Researcher: What stands out on this target is a glutamate on one strand, with an aspartate on a neighbouring stretch near enough for a single lysine to reach both. The target is a cupredoxin domain-containing protein from Jiella, and the binder is a nanobody. Both are numbered sequentially along the chain shown, not by an antibody scheme.
Target sequence: MASLSPAAFFRTALFTAACLAEFAVSPVSSAAAADVPTFEMTLKDHVFTPSEIEVPANQRFQIKLTNEDATPDEFDSHDLRVEKVVGGGQTGIIRIQPLVPGRYMFMGEYHAATARGVVTAK
Starting nanobody: QVQLQESGGGLVQPGGSLRLSCAASGSTFILYVMGWYRQVPGKERELVATIKSDGRTRFADSARGRFTISRGNAKNTVYLQMNNLKPEDTAVYYCWSFEPRRGMGDTWGQGTQVTVSS
How does the nanobody use that acidic pair?

Modeller: The pair is the target's E83 and D76, and the binder's K52, in CDR2, forms salt bridges with both. R56 also pairs with E83, and R58 with the target's E74. CDR3 covers a greasier area: W96 and F98 rest on M107, F98 also on M105, while D106 pairs with R116. Y32 in CDR1 and P100 in CDR3 lie against H78. All of this, contacts and binding outcomes alike, is computed; nothing here has been measured. The start is the first reference.

Researcher: Take R56I/P100A, one change in CDR2 and one in CDR3. Does the binder become less sticky toward the target?

Modeller: Yes, it is predicted to be less sticky, by a plain margin, so the reference stays. R56 gives up its salt bridge with E83, and P100 its packing on H78. The mutant's own placement is uncertain, so its new contacts can't be read. Isoleucine has no charge to offer E83, which may be part of the reason, but the two changes can't be separated.

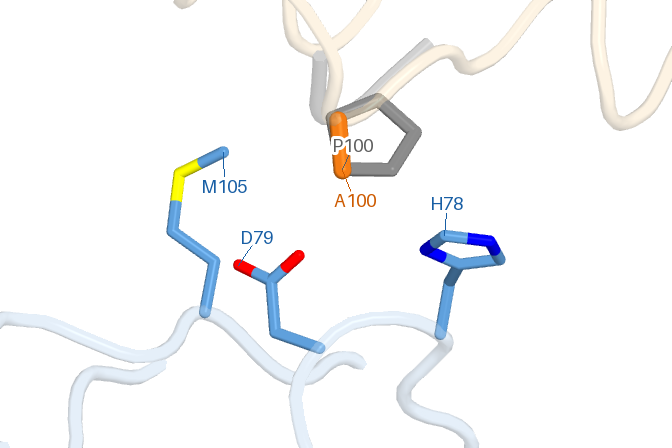
Close-up of P100A laid onto the earlier design's pose, with the old side chain gray, the new one orange, and target residues H78, D79 and M105 blue. Only one of the repeated predictions is pictured each time, with dashes for its possible hydrogen bonds; the description keeps to bonds found in a majority of the models.

Researcher: Verdict on V33L/F98I, in CDR1 and CDR3?

Modeller: Detrimental, and the predicted loss is large; neither change is kept. In the reference, V33 only brushes the target's E109, while F98 packs on M105 and M107. The model gives no reliable placement for the mutant. Leucine adds bulk but no polarity beside an acidic residue, which is one possible reason, though F98I could equally be to blame.

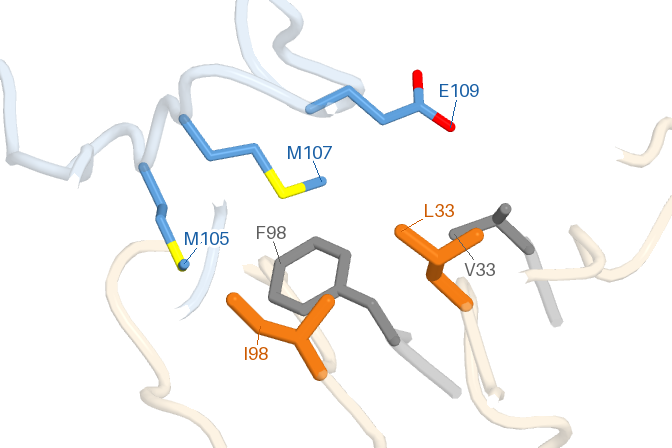
Close-up of V33L and F98I, with target residues M105, M107 and E109.

Researcher: Which direction does the affinity for the target move with E99D/G105P, both in CDR3?

Modeller: Downward, and far, in the prediction. The reference is unchanged. Neither E99 nor G105 holds a steady contact with the target, so lost contacts don't explain the result, and the mutant's pose is too uncertain to help. Proline is much more rigid than glycine, so a disturbed loop is a fair guess.

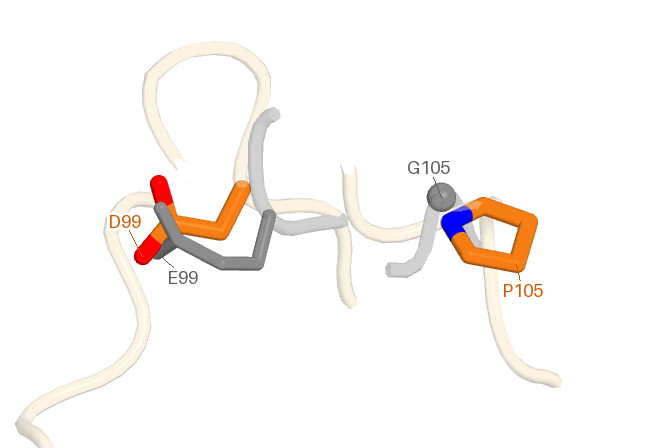
Close-up of E99D and G105P laid onto the earlier design's pose, with no target residue close enough to be drawn.

Researcher: Is F29S/F98I, in CDR1 and CDR3, likely to hurt the interaction with the target?

Modeller: No, it should help: the mutant is predicted to be plainly better and becomes the reference, carrying both changes. S29 touches nothing on the target, as F29 did before it. I98 keeps the packing on M107 but gives up M105. Elsewhere, Y32 gains an H-bond to E83, R102 packs on D79, and P100 swaps its packing on H78 for a backbone H-bond. The smaller side chain may let the loop settle differently. F98I also appears in the failed V33L pair, so it isn't harmful in every setting.

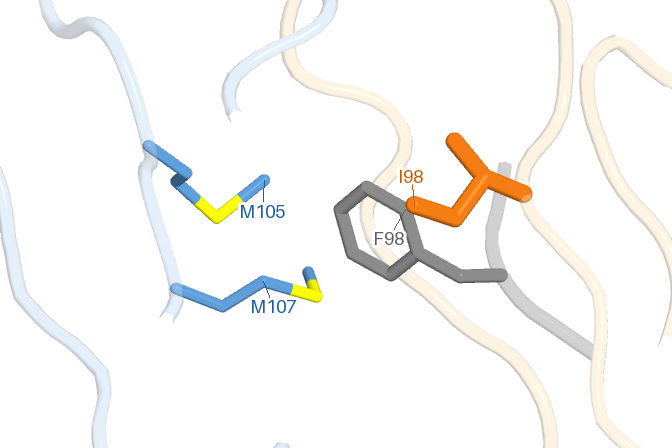
Close-up of F98I, with target residues M105 and M107.

Researcher: With R56I/M104L, in CDR2 and CDR3, does the binder become less sticky?

Modeller: Yes, much less sticky by prediction, and the reference holds. R56 again loses its salt bridge with E83. M104 has only a slight contact with M105, and the mutant's pose can't be trusted. The missing charge at 56 is a plausible cause, as in the earlier R56I mutant, but M104L may contribute.

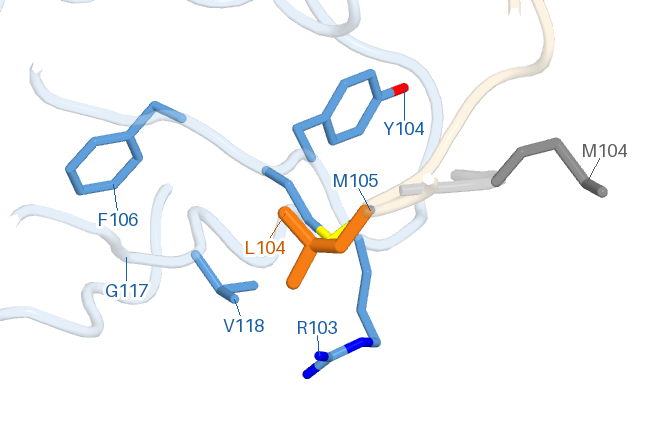
Close-up of M104L laid onto the earlier design's pose, with target residues R103, Y104, M105, F106, G117 and V118.

Researcher: Verdict on Y32R/D106Y, in CDR1 and CDR3?

Modeller: Neutral: the prediction is about level, so neither change is adopted. R32 still packs on H78 and trades the H-bond to E83 for a salt bridge with D79. Y106 loses the salt bridge with R116 and now just grazes it. K52's bridge to D76, I98's packing on M107 and P100's backbone H-bond to H78 also go. One charge pair gained may offset others lost.

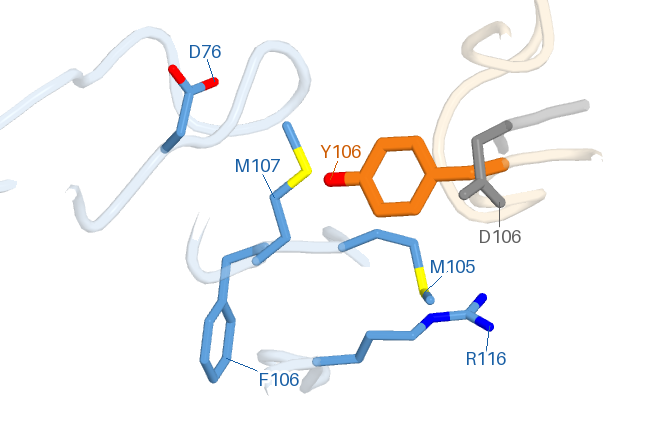
Close-up of D106Y, with target residues D76, M105, F106, M107 and R116.

Researcher: Which direction does the affinity move with L31F/V33K, both in CDR1?

Modeller: Upward, plainly, in the prediction, and both changes carry forward in the new reference. F31, like L31, has no steady contact with the target. V33 barely met E109, whereas K33 forms salt bridges with D76, E83 and E109. In exchange, K52 loses its bridge to D76 and R56 its bridge to E83. A positive charge among three acids is the likely reason, though L31F isn't tested alone.

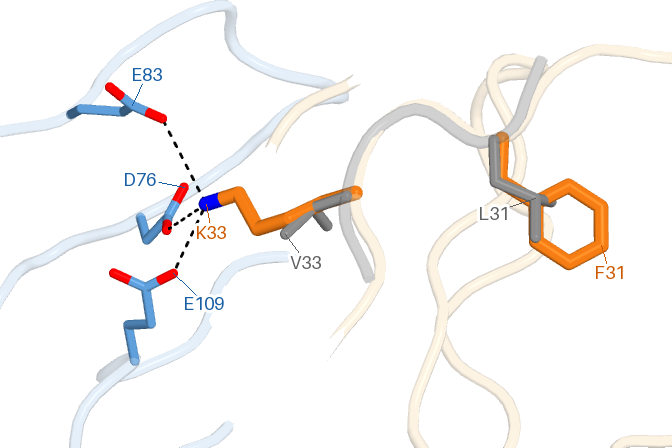
Close-up of L31F and V33K, with target residues D76, E83 and E109.

Researcher: Is R58S/E99T, in CDR2 and CDR3, likely to hurt the interaction?

Modeller: Yes, it likely hurts it, by a plain margin, and the reference stands. R58 pairs with E74 and E109, and both H-bonds to and packs on Y110. S58 keeps only a faint touch on E109. E99 merely skims H78, and T99 holds nothing steady. T50's H-bond to E109 and P100's backbone H-bond to H78 disappear too. Serine is short and uncharged, which probably matters most here.

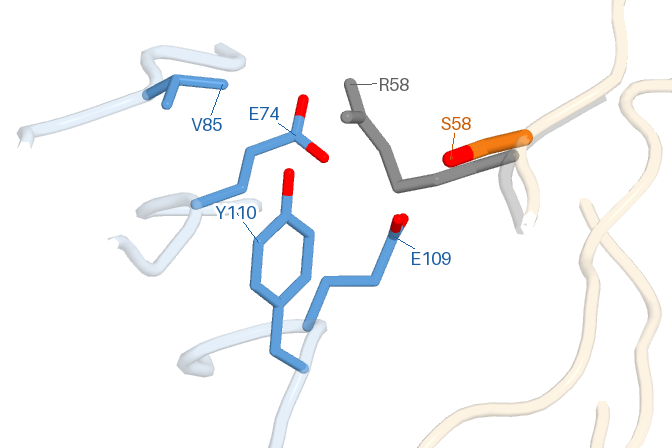
Close-up of R58S, with target residues E74, V85, E109 and Y110.

Researcher: With R102Y/D106Y, both in CDR3, does the binder become less sticky?

Modeller: Yes, plainly less sticky in the prediction, so nothing changes in the reference. R102 packs on D79 and Y104 and H-bonds to Y104; Y102 keeps no steady contact. Y106 gives up the salt bridge with R116 but packs on M105, M107 and R116, and its side chain H-bonds to the backbone of the target's F106. P100's backbone H-bond to H78 is also lost. The new contacts at 106 apparently don't make up for the lost charges.

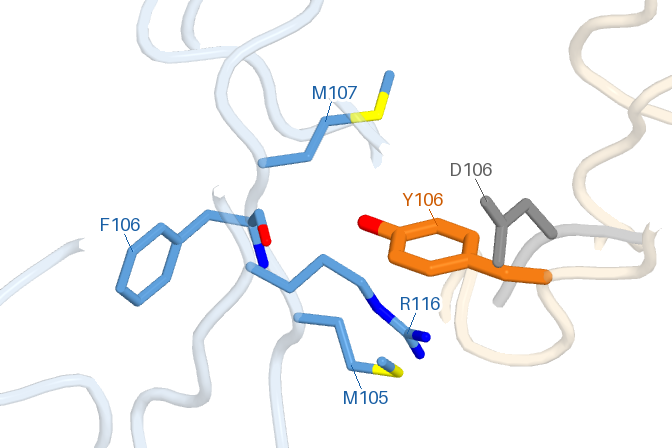
Close-up of D106Y, with target residues M105, F106, M107 and R116.

Researcher: Verdict on Y32V/R58K, in CDR1 and CDR2?

Modeller: Beneficial, with a plain predicted gain; both changes join the reference. V32 still packs on H78 but drops the H-bond to E83. K58 keeps the salt bridges with E74 and E109 while losing R58's contacts with Y110. T50's H-bond to E109 goes as well. The contacts mostly shrink, so they don't explain the gain; they show only that the charge at 58 is preserved.

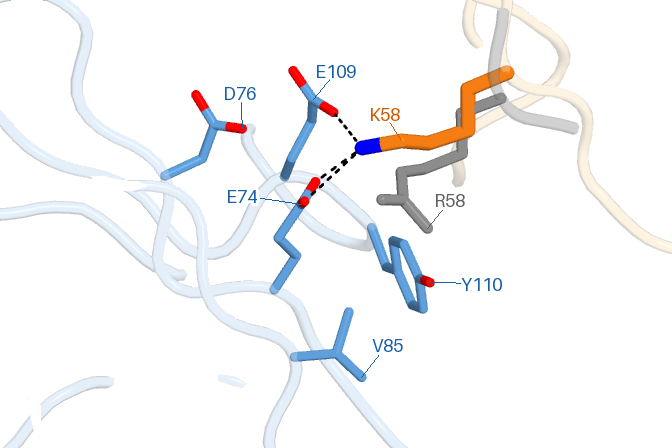
Close-up of R58K, with target residues E74, D76, V85, E109 and Y110.

Researcher: Which direction does the affinity move with R102I/G103Y, neighbours in CDR3?

Modeller: Sharply downward, by prediction, and the reference is kept. I102 only grazes D79, R103 and Y104, where R102 packed on D79 and Y104 and H-bonded to Y104. Y103 packs on the target's R103 but loses G103's backbone H-bond to D79. M104 gains packing on M105, while P100's backbone H-bond to H78 and D106's packing on M107 vanish. A bulky side chain in place of glycine may push the loop away.

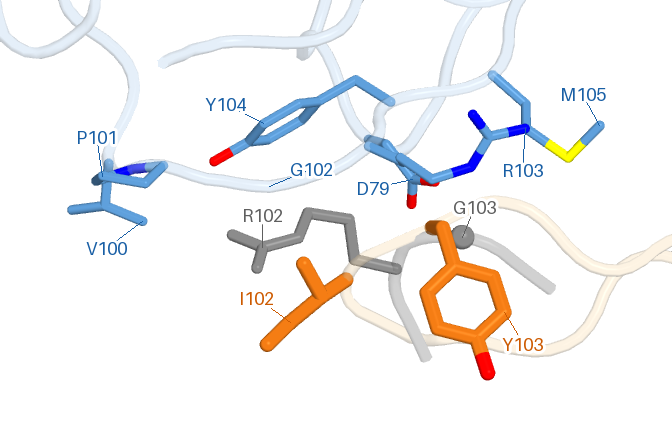
Close-up of R102I and G103Y, with target residues D79, V100, P101, G102, R103, Y104 and M105.

Researcher: Is R101Y/G103S, also in CDR3, likely to hurt the interaction?

Modeller: Yes, it likely hurts it badly, and neither change is taken up. R101 has a slight contact with D79 that Y101 lacks. S103 brushes D79, R103 and M105 without the backbone H-bond to D79. P100's backbone H-bond to H78 and D106's packing on M107 are lost again. Even a small side chain at 103 may be too much, though R101Y also removes a positive charge near D79.

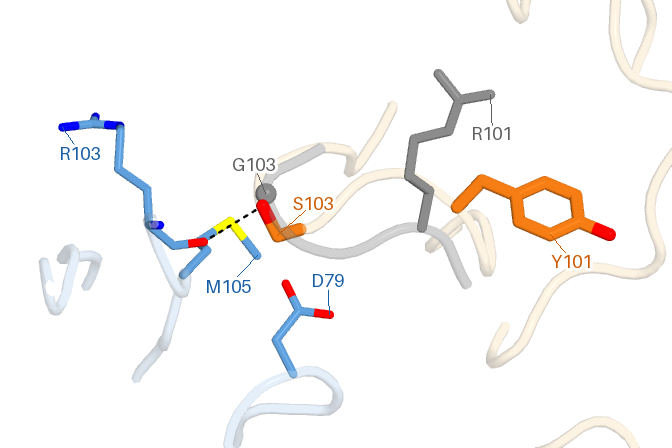
Close-up of R101Y and G103S, with target residues D79, R103 and M105.

Researcher: With G103S/M104L, does the binder become less sticky?

Modeller: Yes, far less sticky in the prediction; the reference remains. S103 has no steady contact, so the backbone H-bond to D79 is gone once more. L104 packs on M105 and V118, where M104 held nothing steady, and K58 packs on E109. P100 and D106 lose the same contacts as in the previous mutant. Extra greasy contact evidently doesn't compensate, and the shared G103S is a reasonable suspect.

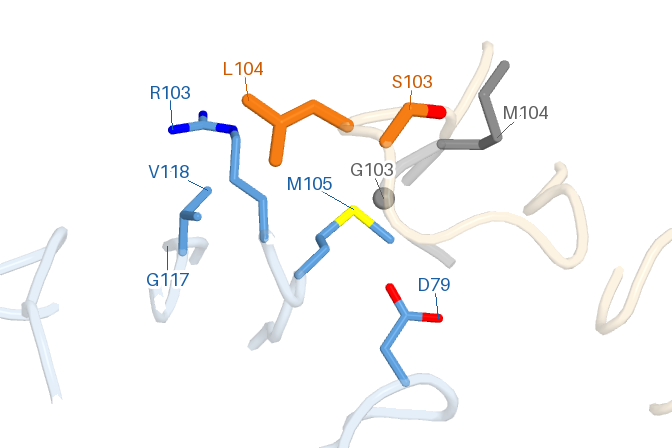
Close-up of G103S and M104L, with target residues D79, R103, M105, G117 and V118.

Researcher: Verdict on G105K/D106L, in CDR3?

Modeller: Detrimental, by a large predicted margin, so both are dropped. G105 barely meets M105, and K105 meets nothing steadily. D106 packs on M107 and pairs with R116; L106 only packs on R116. P100's backbone H-bond to H78 goes too. Leucine can't answer R116's charge, a likely part of the loss, but G105K may share the blame.

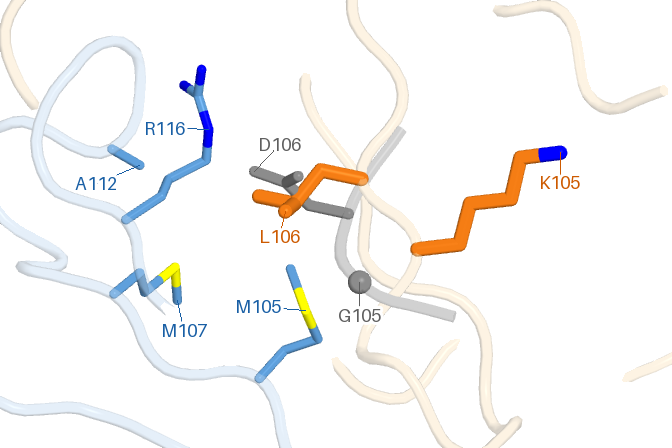
Close-up of G105K and D106L, with target residues M105, M107, A112 and R116.

Researcher: Which direction does the affinity move with T50S/K58P, both in CDR2?

Modeller: Downward, plainly, in the prediction, and the reference is untouched. S50 gains an H-bond to E109, which T50 only grazes. P58 loses K58's salt bridges with E74 and E109, keeping a faint touch on E109. Proline carries no charge, so the lost pairing probably outweighs the new H-bond.

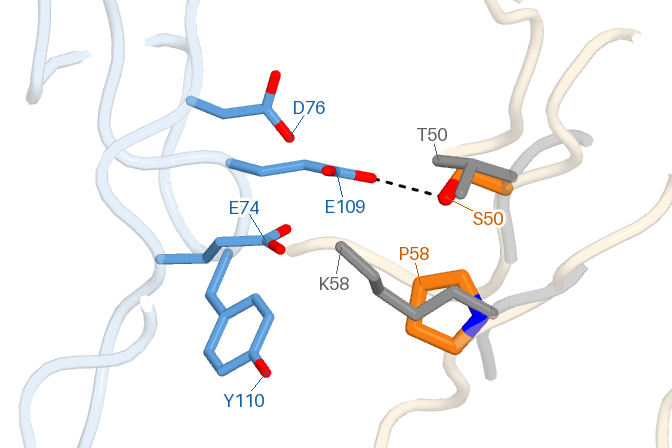
Close-up of T50S and K58P, with target residues E74, D76, E109 and Y110.

Researcher: Is K52R/D106E, in CDR2 and CDR3, likely to hurt the interaction?

Modeller: Yes, it likely hurts it severely, and the reference stays. R52 keeps the salt bridge with E83, and E106 keeps the one with R116 but loses the packing on M107. M104 gains packing on M105, while P100's backbone H-bond to H78 and R102's H-bond to Y104 are lost. Both charges survive, so charge alone doesn't explain this; glutamate's extra length may fit poorly.

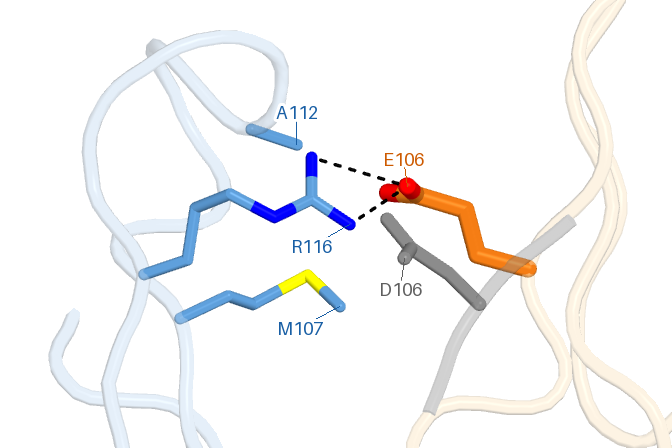
Close-up of D106E, with target residues M107, A112 and R116.

Researcher: Which design stands at the end?

Modeller: The Y32V/R58K mutant, which carries F29S, L31F, Y32V, V33K, R58K and F98I together. It is predicted to be far better than the start, with a confident interface.
Final design: QVQLQESGGGLVQPGGSLRLSCAASGSTSIFVKMGWYRQVPGKERELVATIKSDGRTKFADSARGRFTISRGNAKNTVYLQMNNLKPEDTAVYYCWSIEPRRGMGDTWGQGTQVTVSS

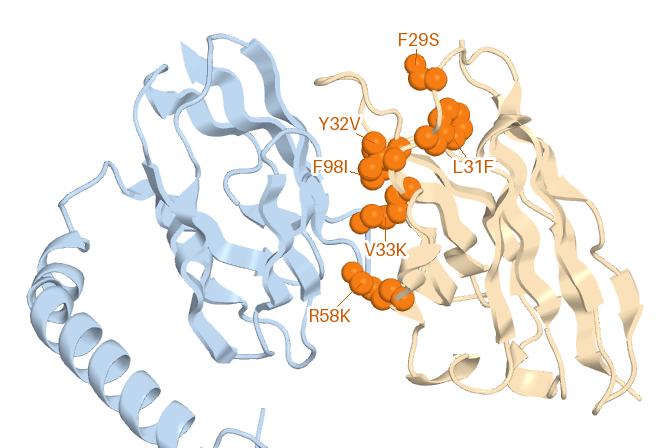
The whole final complex, target pale blue and binder pale orange, with the side chains that differ from the start as orange spheres.

Researcher: So what does this target want from a binder?

Modeller: The predictions favor positive side chains facing the acids. K33 reaches D76, E83 and E109, K52 reaches E83, and K58 reaches E74 and E109. At 58, arginine and lysine both serve, while serine and proline come out worse, each alongside another change. Position 32 needs something that packs on H78, and valine is enough.

In CDR3, the predictions favor keeping G103, whose backbone H-bonds to D79: every mutant that replaces it falls far behind, though never on its own. R102 suits D79 and Y104, and both replacements lose ground in pairs. Keep D106 opposite R116 and M107; its replacements range from level to far worse, so the salt bridge isn't the whole story. At 98, isoleucine can work against M107.

Avoid uncharged side chains facing the acids, bulk at 103, and proline or lysine at 105, remembering that every change was tried in a pair.